Q: What surface of the target, a putative transcriptional regulator from Burkholderiales, does this minibinder cover?
Target: MNKRNLFSEMMEGFDALQAEREGKLTLKRTSLEHRPMPRLSAEEVANIRRKLNVSQQVFARQLRIEARTIANWEQGISRPNAQASILLKLVECYPELLDKIGKL
Starting binder: HSFEEKIRALAALLMEMVEDLAREAEFLRERGVSREEARRRLEEMTERYAAGLSEKDAELARSVGRDQIEEALEEFPQ

Predicted complex (target, then binder):
Amino acid sequence: MNKRNLFSEMMEGFDALQAEREGKLTLKRTSLEHRPMPRLSAEEVANIRRKLNVSQQVFARQLRIEARTIANWEQGISRPNAQASILLKLVECYPELLDKIGKL
Amino acid sequence: HSFEEKIRALAALLMEMVEDLAREAEFLRERGVSREEARRRLEEMTERYAAGLSEKDAELARSVGRDQIEEALEEFPQ
């Protein structure tokens, strides 16, 4: 049985935390969809990948996400959400994290 | 095991910081705090989160915090 990769575990944890905080904010405020959140730009994603010296396909494989998703982010078709953006900054800061995520 | 636990804790702290900055920014905006004063207060909040982190992790926290603050400040009047 394969372990869940660290990236997916962190994304799931962030999703659960976000949902809990939205519930608390809903008690005080009713509109959360327009709250500014940090999201990496297409150039920033590409720069992180190039700094790590990996192809889009290798990057996606190590993160255990689809290569199309990485390509879409780098083309500006979509942007990583706040959680993914923070995780990508973590991988940039700790390049060994990419390898550890990929070893499942 | 220890490295993965550290990264999870750091990631959770960064997300908590981002959410706190967003809430504080909206609070300051609703009270009519100027953009310049809001920036100072939000940067102080970032520094409180960065306190006690290694120099490397503190720089990461400041980078994440700076991005959130700039996004939030776009909602402020001049």
């Amino acid at each position: 049985m394969n372990k869940r990769n660290l990236f997916s575990e962190m994304m799931e944890g962030f999703d659960a935390l976000q949902a809990e905080r939205e519930g608390k904010l809903t008690l005080k405020r009713t509109s959360l969809e327009h709250r500014p959140m940090p999201r990496l730009s297409a150039e920033e994603v590409a720069n992180i990948r190039r700094k790590l010296n990996v192809s889009q396909q290798v990057f996606a494989r190590q993160l255990r996400i689809e290569a199309r998703t990485i390509a879409n982010w780098e083309q500006g078709i979509s942007r990583p959400n706040a959680q993914a953006s923070i995780l990508l900054k973590l991988v940039e800061c700790y390049p060994e994290l990419l390898d550890k995520i990929g070893k499942l | 095991h220890s490295f993965e636990e550290k990264i999870r804790a750091l990631a959770a702290l960064l997300m908590e910081m981002v959410e706190d900055l967003a809430r504080e920014a909206e609070f300051l905006r609703e009270r009519g705090v100027s953009r310049e004063e809001a920036r100072r207060r939000l940067e102080e909040m970032t520094e409180r989160y960065a306190a006690g982190l290694s120099e490397k992790d503190a720089e990461l926290a400041r980078s994440v915090g700076r991005d959130q603050i700039e996004e939030a400040l776009e909602e402020f009047p001049q």

A: It covers a largely hydrophobic patch formed by the target's N-terminal helix, including M10 and F14, and its C-terminal helices, including I86, L90 and Y94. Beside this runs a target loop from H34 to S41, with charged residues around the rim. The binder lays helices 1 and 3 across both areas. All structures and binding effects described here come from computation, with nothing measured.

Q: With the starting binder as the template, what does Q68S in helix 3 do?

A: The variant scores above the template and replaces it. Glutamine hydrogen-bonds to the backbone of target P36 and rests against P38, while serine keeps only the P38 contact. Losing a hydrogen bond does not explain a gain, though a short side chain may fit more easily beside the loop.

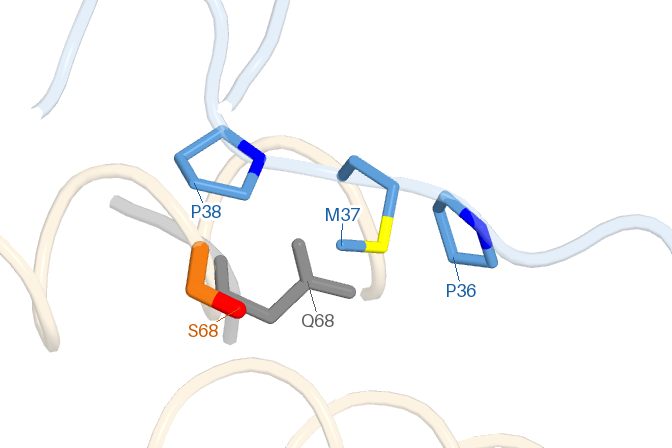
Q68S beside target P36, M37 and P38, with the old side chain gray, the new one orange and target residues blue. Here and below, any dashes link polar atoms that lie close in one sampled model; only those that persist from model to model count as bonds in the text.

Q: What about E70R, in the same helix?

A: Predicted binding is essentially unchanged, so the template stays. Glutamate has no lasting partner, whereas arginine forms a salt bridge with target E44. An exposed ion pair may earn little because water already satisfies both charges.

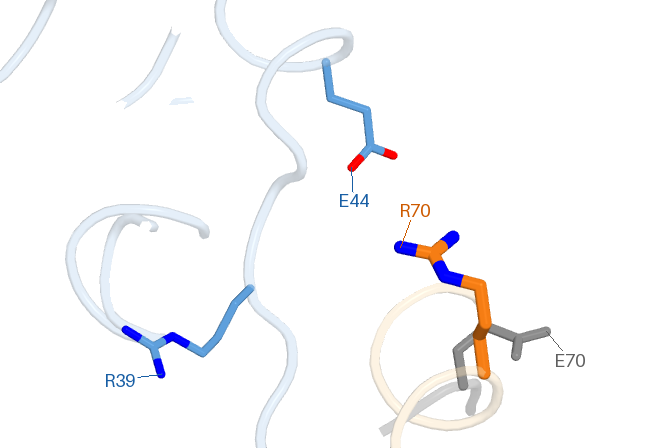
E70R with target R39 and E44.

Q: And E26K/A72R, one edit in each contacting helix?

A: This is expected to be a weaker binder. Binder E26 lies against target R35, but lysine makes no stable contact, perhaps repelled by the like charge. Arginine at 72 touches target P36 as alanine does. Binder A22 also leaves R35, and neither edit can be blamed alone.

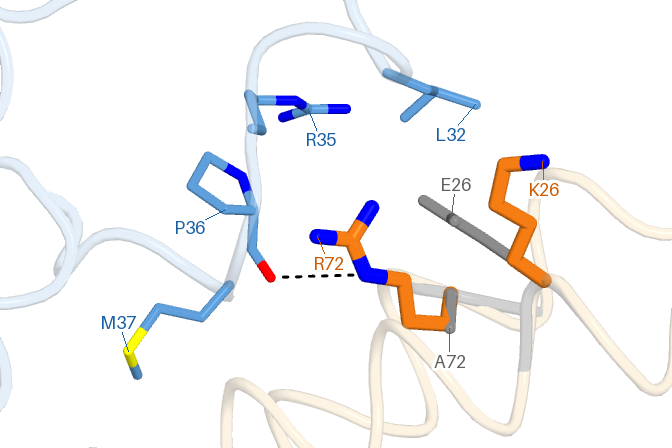
E26K/A72R near target R35 and P36, with the old binder laid onto the new pose.

Q: How does S63P fare?

A: It scores below the template. Serine's hydrogen bond to target K89 disappears, and binder L14 loses touch with target L90. Proline lacks both a hydroxyl and a backbone NH, so it may distort helix 3 as well as remove the bond.

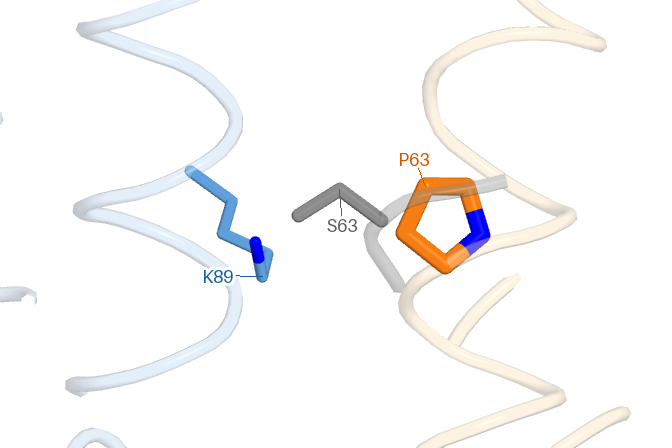
S63P with target K89.

Q: What happens with F3Q/D67S?

A: Predicted binding is much weaker. Near the start of helix 1, binder F3 nestles against target Y94, E96 and K100; glutamine offers only hydrogen bonds to the last two. Serine at 67 gives up a salt bridge to target K89, though it also removes a negative charge near E44. Lost aromatic packing is a plausible cause, but the edits are not separated.

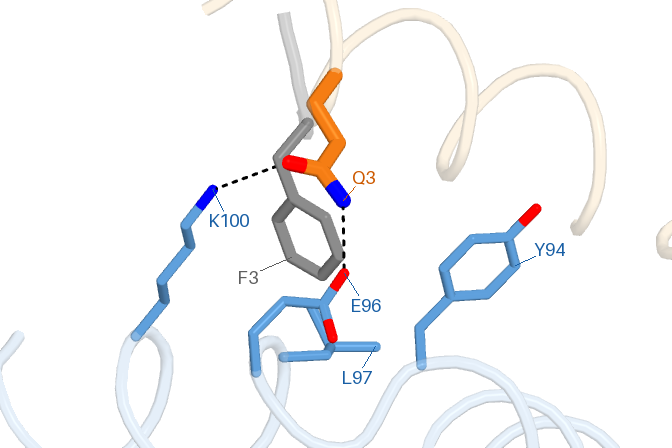
F3Q among target Y94, E96, L97 and K100.

Q: What about R8L/R23T/E71D?

A: The variant is less likely to bind, by the model. Leucine at 8 reaches target M10 but forfeits the salt bridge to E9. Threonine at 23 replaces a like-charge encounter with target R35 by a hydrogen bond. Aspartate at 71, one carbon shorter than glutamate, loses target M37 and the R79 salt bridge, settling against P36. The lost ion pairs may outweigh the gains.

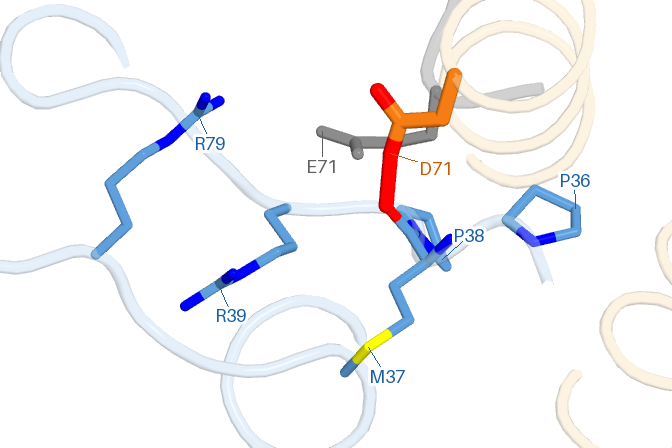
E71D near target P36, M37 and R79.

Q: How does L10F/A72S compare?

A: It scores below the template. Phenylalanine at 10 meets target L90 just as leucine does, so its bulk buys no new partner. Serine at 72 only grazes target P36, where alanine sits snugly. Binder M15 also loses target I86, and binder E71 its bridge to R79, suggesting a disturbed fit.

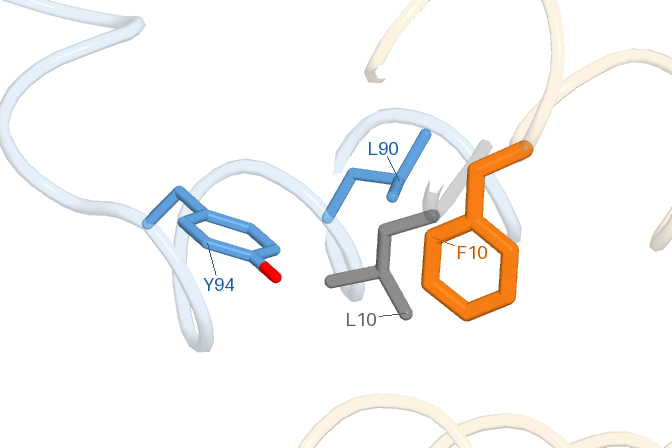
L10F with target L90 and Y94.

Q: And L60Q/E71H, both in helix 3?

A: This is expected to be a far weaker binder. Binder L60 fits against target K89, L90 and C93. Glutamine keeps C93 and hydrogen-bonds to the K89 backbone, but loses L90. Histidine at 71 touches target P36 and M37 without bridging to R79. A polar group in a greasy patch and a missing ion pair could both be costly.

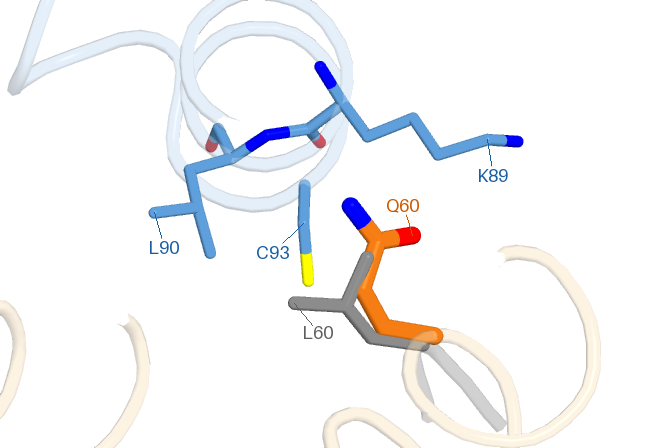
L60Q against target K89, L90 and C93.

Q: What does K6H/R8G/S68Q do?

A: It scores about level with the template, which stays. Histidine at 6 leans on target Y94 in place of lysine's hydrogen bond. Glycine at 8 drops the salt bridge to target E9, while binder I7 and A12 gain contacts with that same target helix. Glutamine at 68 regains its bond to the target P36 backbone. Since serine is favored there in isolation, the other edits may offset the reversal.

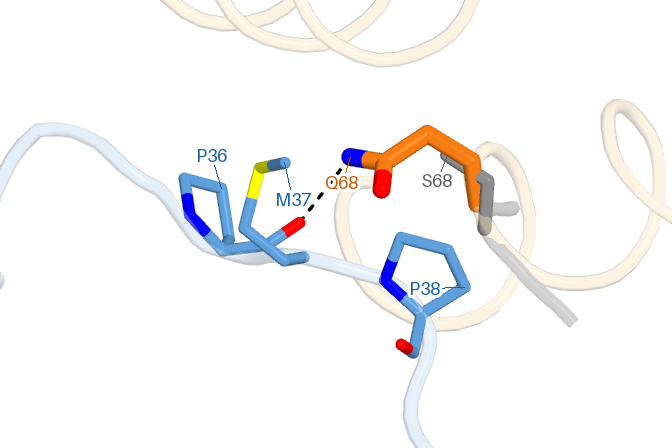
S68Q with target P36, M37 and P38.

Q: What about R23Q/K56Q/D57V?

A: Predicted binding is far weaker, and the model cannot place the variant reliably. In the template, binder K56 hydrogen-bonds to the backbone of target C93 and lies against Y94, while binder D57 hydrogen-bonds to Y94. Binder R23 merely sits near the like-charged target R35, so disruption of the 56–57 pair seems the likelier cause. Valine, in particular, cannot accept a side-chain hydrogen bond.

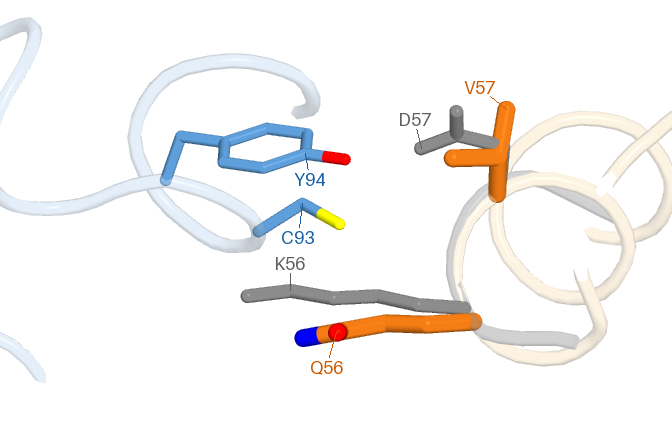
K56Q/D57V near target C93 and Y94, with the variant laid onto the earlier design's pose.

Q: How does F3W/E4V/V64Q fare?

A: It scores below the template. The larger ring at 3 reaches target L97 but leaves Y94, and valine at 4 loses glutamate's contact with target F7. Glutamine at 64 keeps target I86 and hydrogen-bonds to K89, which valine simply rests against. The whole binder shifts, pulling its L14 and V18 off their partners, so no single cause stands out.

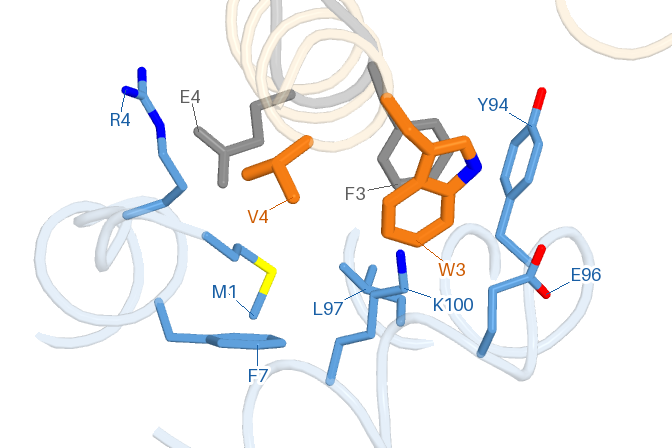
F3W/E4V near target F7, Y94, L97 and K100.

Q: And F3K/L60W/E75W?

A: The variant is much less likely to bind, by the model, and has no trustworthy docked arrangement to inspect. Lysine removes the ring that meets target Y94, and tryptophan at 60 may overfill leucine's place against target L90 and C93. Binder E75 only brushes target P36 in the template, making that edit a less obvious suspect.

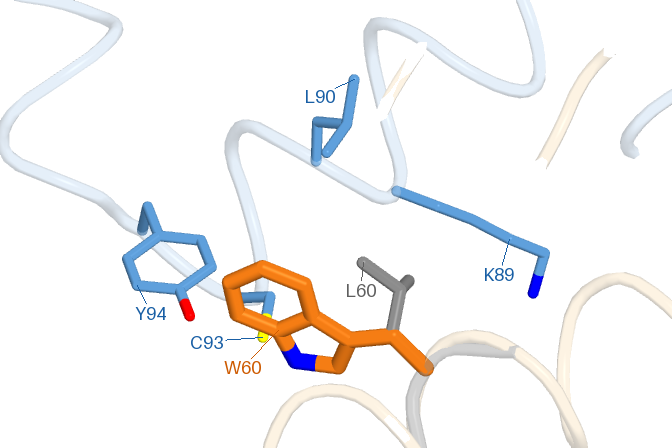
L60W near target K89, L90, C93 and Y94, with the variant laid onto the earlier design's pose.

Q: What happens with F3Y/S68V?

A: Predicted binding is weaker. Tyrosine's hydroxyl bonds to target E96, but its ring loses Y94 and K100. Valine at 68 adds target P36 to serine's P38 contact, while binder E71 loses its bridge to target R79. Either the displaced ring or a branched side chain crowding the loop could be responsible.

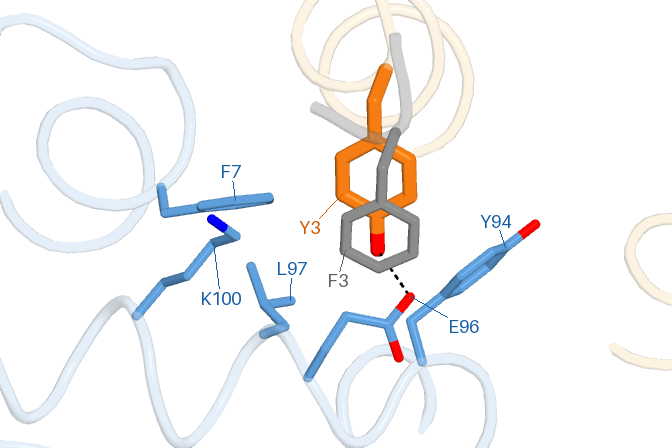
F3Y among target Y94, E96, L97 and K100.

Q: What about F3V/R8I/E75Q?

A: It scores far below the template. Valine at 3 holds none of phenylalanine's partners. Isoleucine at 8 keeps target L6 but cannot pair with E9, and glutamine at 75 just skims target H34 and P36. The bridge from binder E71 to target R79 also goes. Because removing R8 is tolerated in an earlier variant, the missing ring is the stronger suspect.

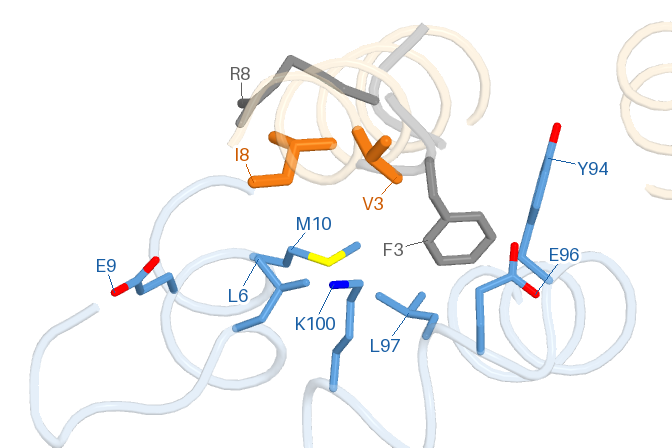
F3V/R8I with target L6, E9, Y94 and K100.

Q: How does V18A/E26V/E70R compare?

A: This is expected to be a stronger binder, and it becomes the template. Alanine at 18 keeps target P38 and releases M37, which binder M15 and E19 now reach. Valine at 26 leaves target R35 and lightly touches H34 and P36. Arginine at 70 again pairs with target E44. As E70R alone is neutral, the gain probably involves the helix 1 edits, perhaps by letting the loop settle closer.

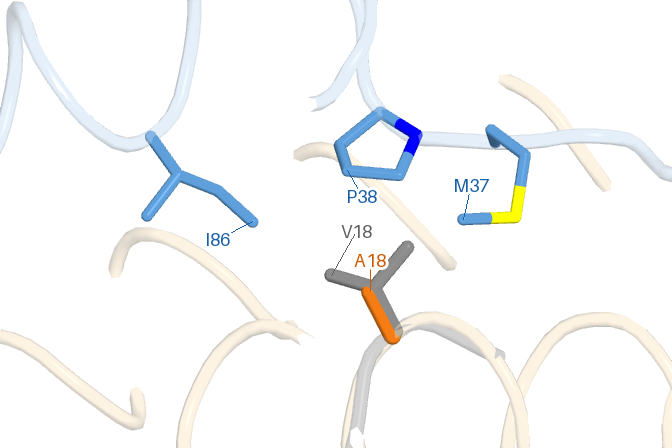
V18A with target M37, P38 and I86, the old binder laid onto the new pose.

Q: And A22G/D67I?

A: Predicted binding is stronger, and both edits join the template. Glycine at 22 has only light contact with target R35 and P36, where alanine presses against them. Aspartate at 67 bridges to target K89 but sits near the negative E44. Isoleucine trades both interactions for nonpolar contact with K89, presumably its carbon chain, and keeps P38. That trade may be the benefit, although glycine's share is unknown.

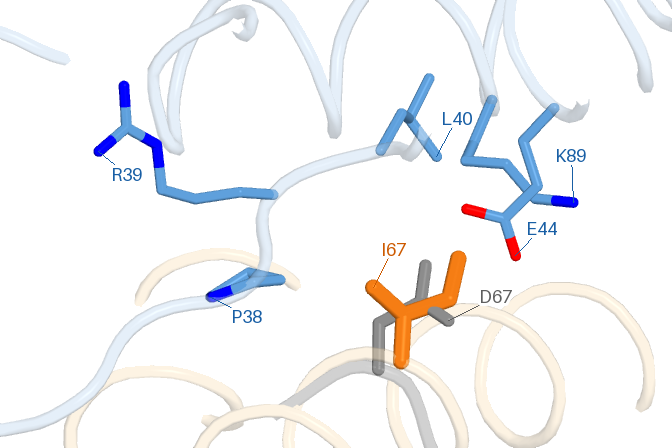
D67I among target P38, E44 and K89.

Q: What does L10V/E19Y/A72R do?

A: The variant scores below the template. Valine at 10 retains target L90, and arginine at 72 retains P36. The clearest change is at 19, where glutamate lies against target M37 and forms a salt bridge with R21, while tyrosine loses both. Binder E16 takes over the R21 pairing, but apparently this does not compensate.

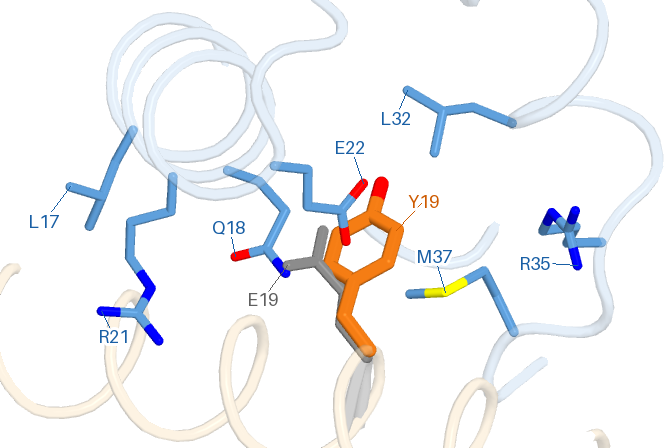
E19Y near target R21, E22, L32 and M37.

Q: What about I67D/S68Q/R70E, which restores those starting residues?

A: It is less likely to bind, by the model. Aspartate at 67 recovers its bridge to target K89, along with the repulsion from E44. Glutamine at 68 bonds to the target P36 backbone again. Glutamate at 70 loses arginine's links to target E44 and the R39 backbone. This supports the template's helix 3 edits as a group, without showing each one's share.

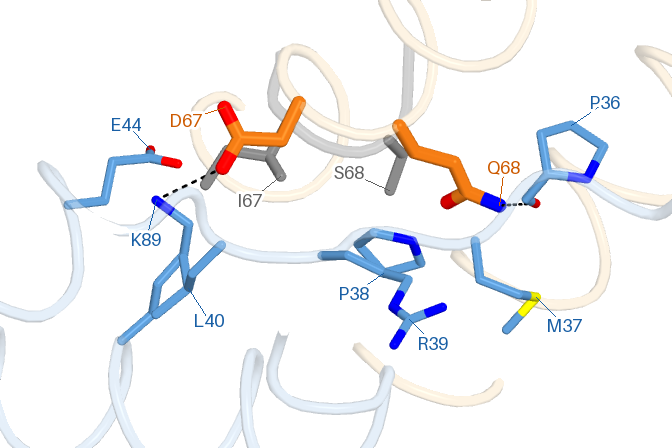
I67D/S68Q near target P36, P38, E44 and K89.

Q: How does F3Y/E75K fare?

A: Predicted binding is about the same, so the template stays. Here tyrosine keeps all of phenylalanine's partners, target Y94, E96, L97 and K100, and adds a hydrogen bond to E96. Lysine at 75 loses glutamate's bond to target H34. The effects may cancel or both be small, and tyrosine seems acceptable when its ring stays seated.

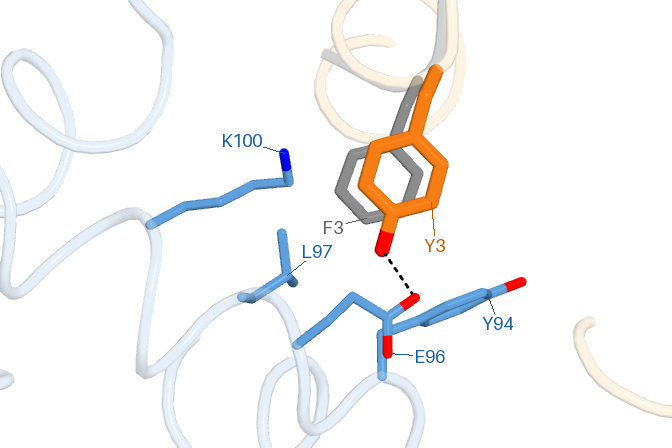
F3Y with target Y94, E96, L97 and K100.

Q: Which design is best overall?

A: The template carrying V18A/A22G/E26V/D67I/Q68S/E70R, which scores far above the start and has a confidently predicted interface.
Final binder: HSFEEKIRALAALLMEMAEDLGREAVFLRERGVSREEARRRLEEMTERYAAGLSEKDAELARSVGRISIREALEEFPQ

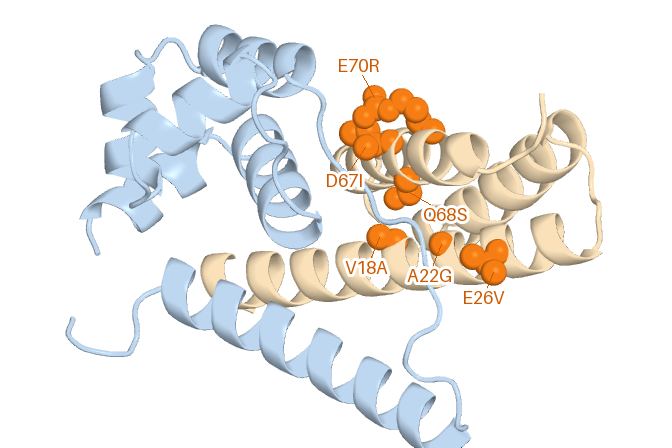
The whole final complex, with the target pale blue, the binder pale orange and side chains that differ from the start as orange spheres.

Q: What does this target want from a binder?

A: The predictions favor a nonpolar core, with an aromatic ring at binder position 3 against target Y94, leucines at 10 and 14 by target L90, and leucine at 60 by target K89 and C93. Around it, they favor keeping binder K56 and D57 at target C93 and Y94, S63 at K89, E19 at R21 and E71 at R79. Most of this evidence comes from combined edits, and L14 itself is never varied.

Facing the target loop, they favor small side chains at binder positions 18, 22 and 68, with only serine at 68 supported in isolation. Near target E44, they lean toward isoleucine at binder 67 and arginine at 70, although that arginine adds no clear benefit alone.

They disfavor proline at binder 63, nonaromatic residues at 3, polar or oversized ones at 60, and arginine at 72. An added hydrogen bond or salt bridge does not reliably improve predicted binding, especially when existing packing is lost to make it.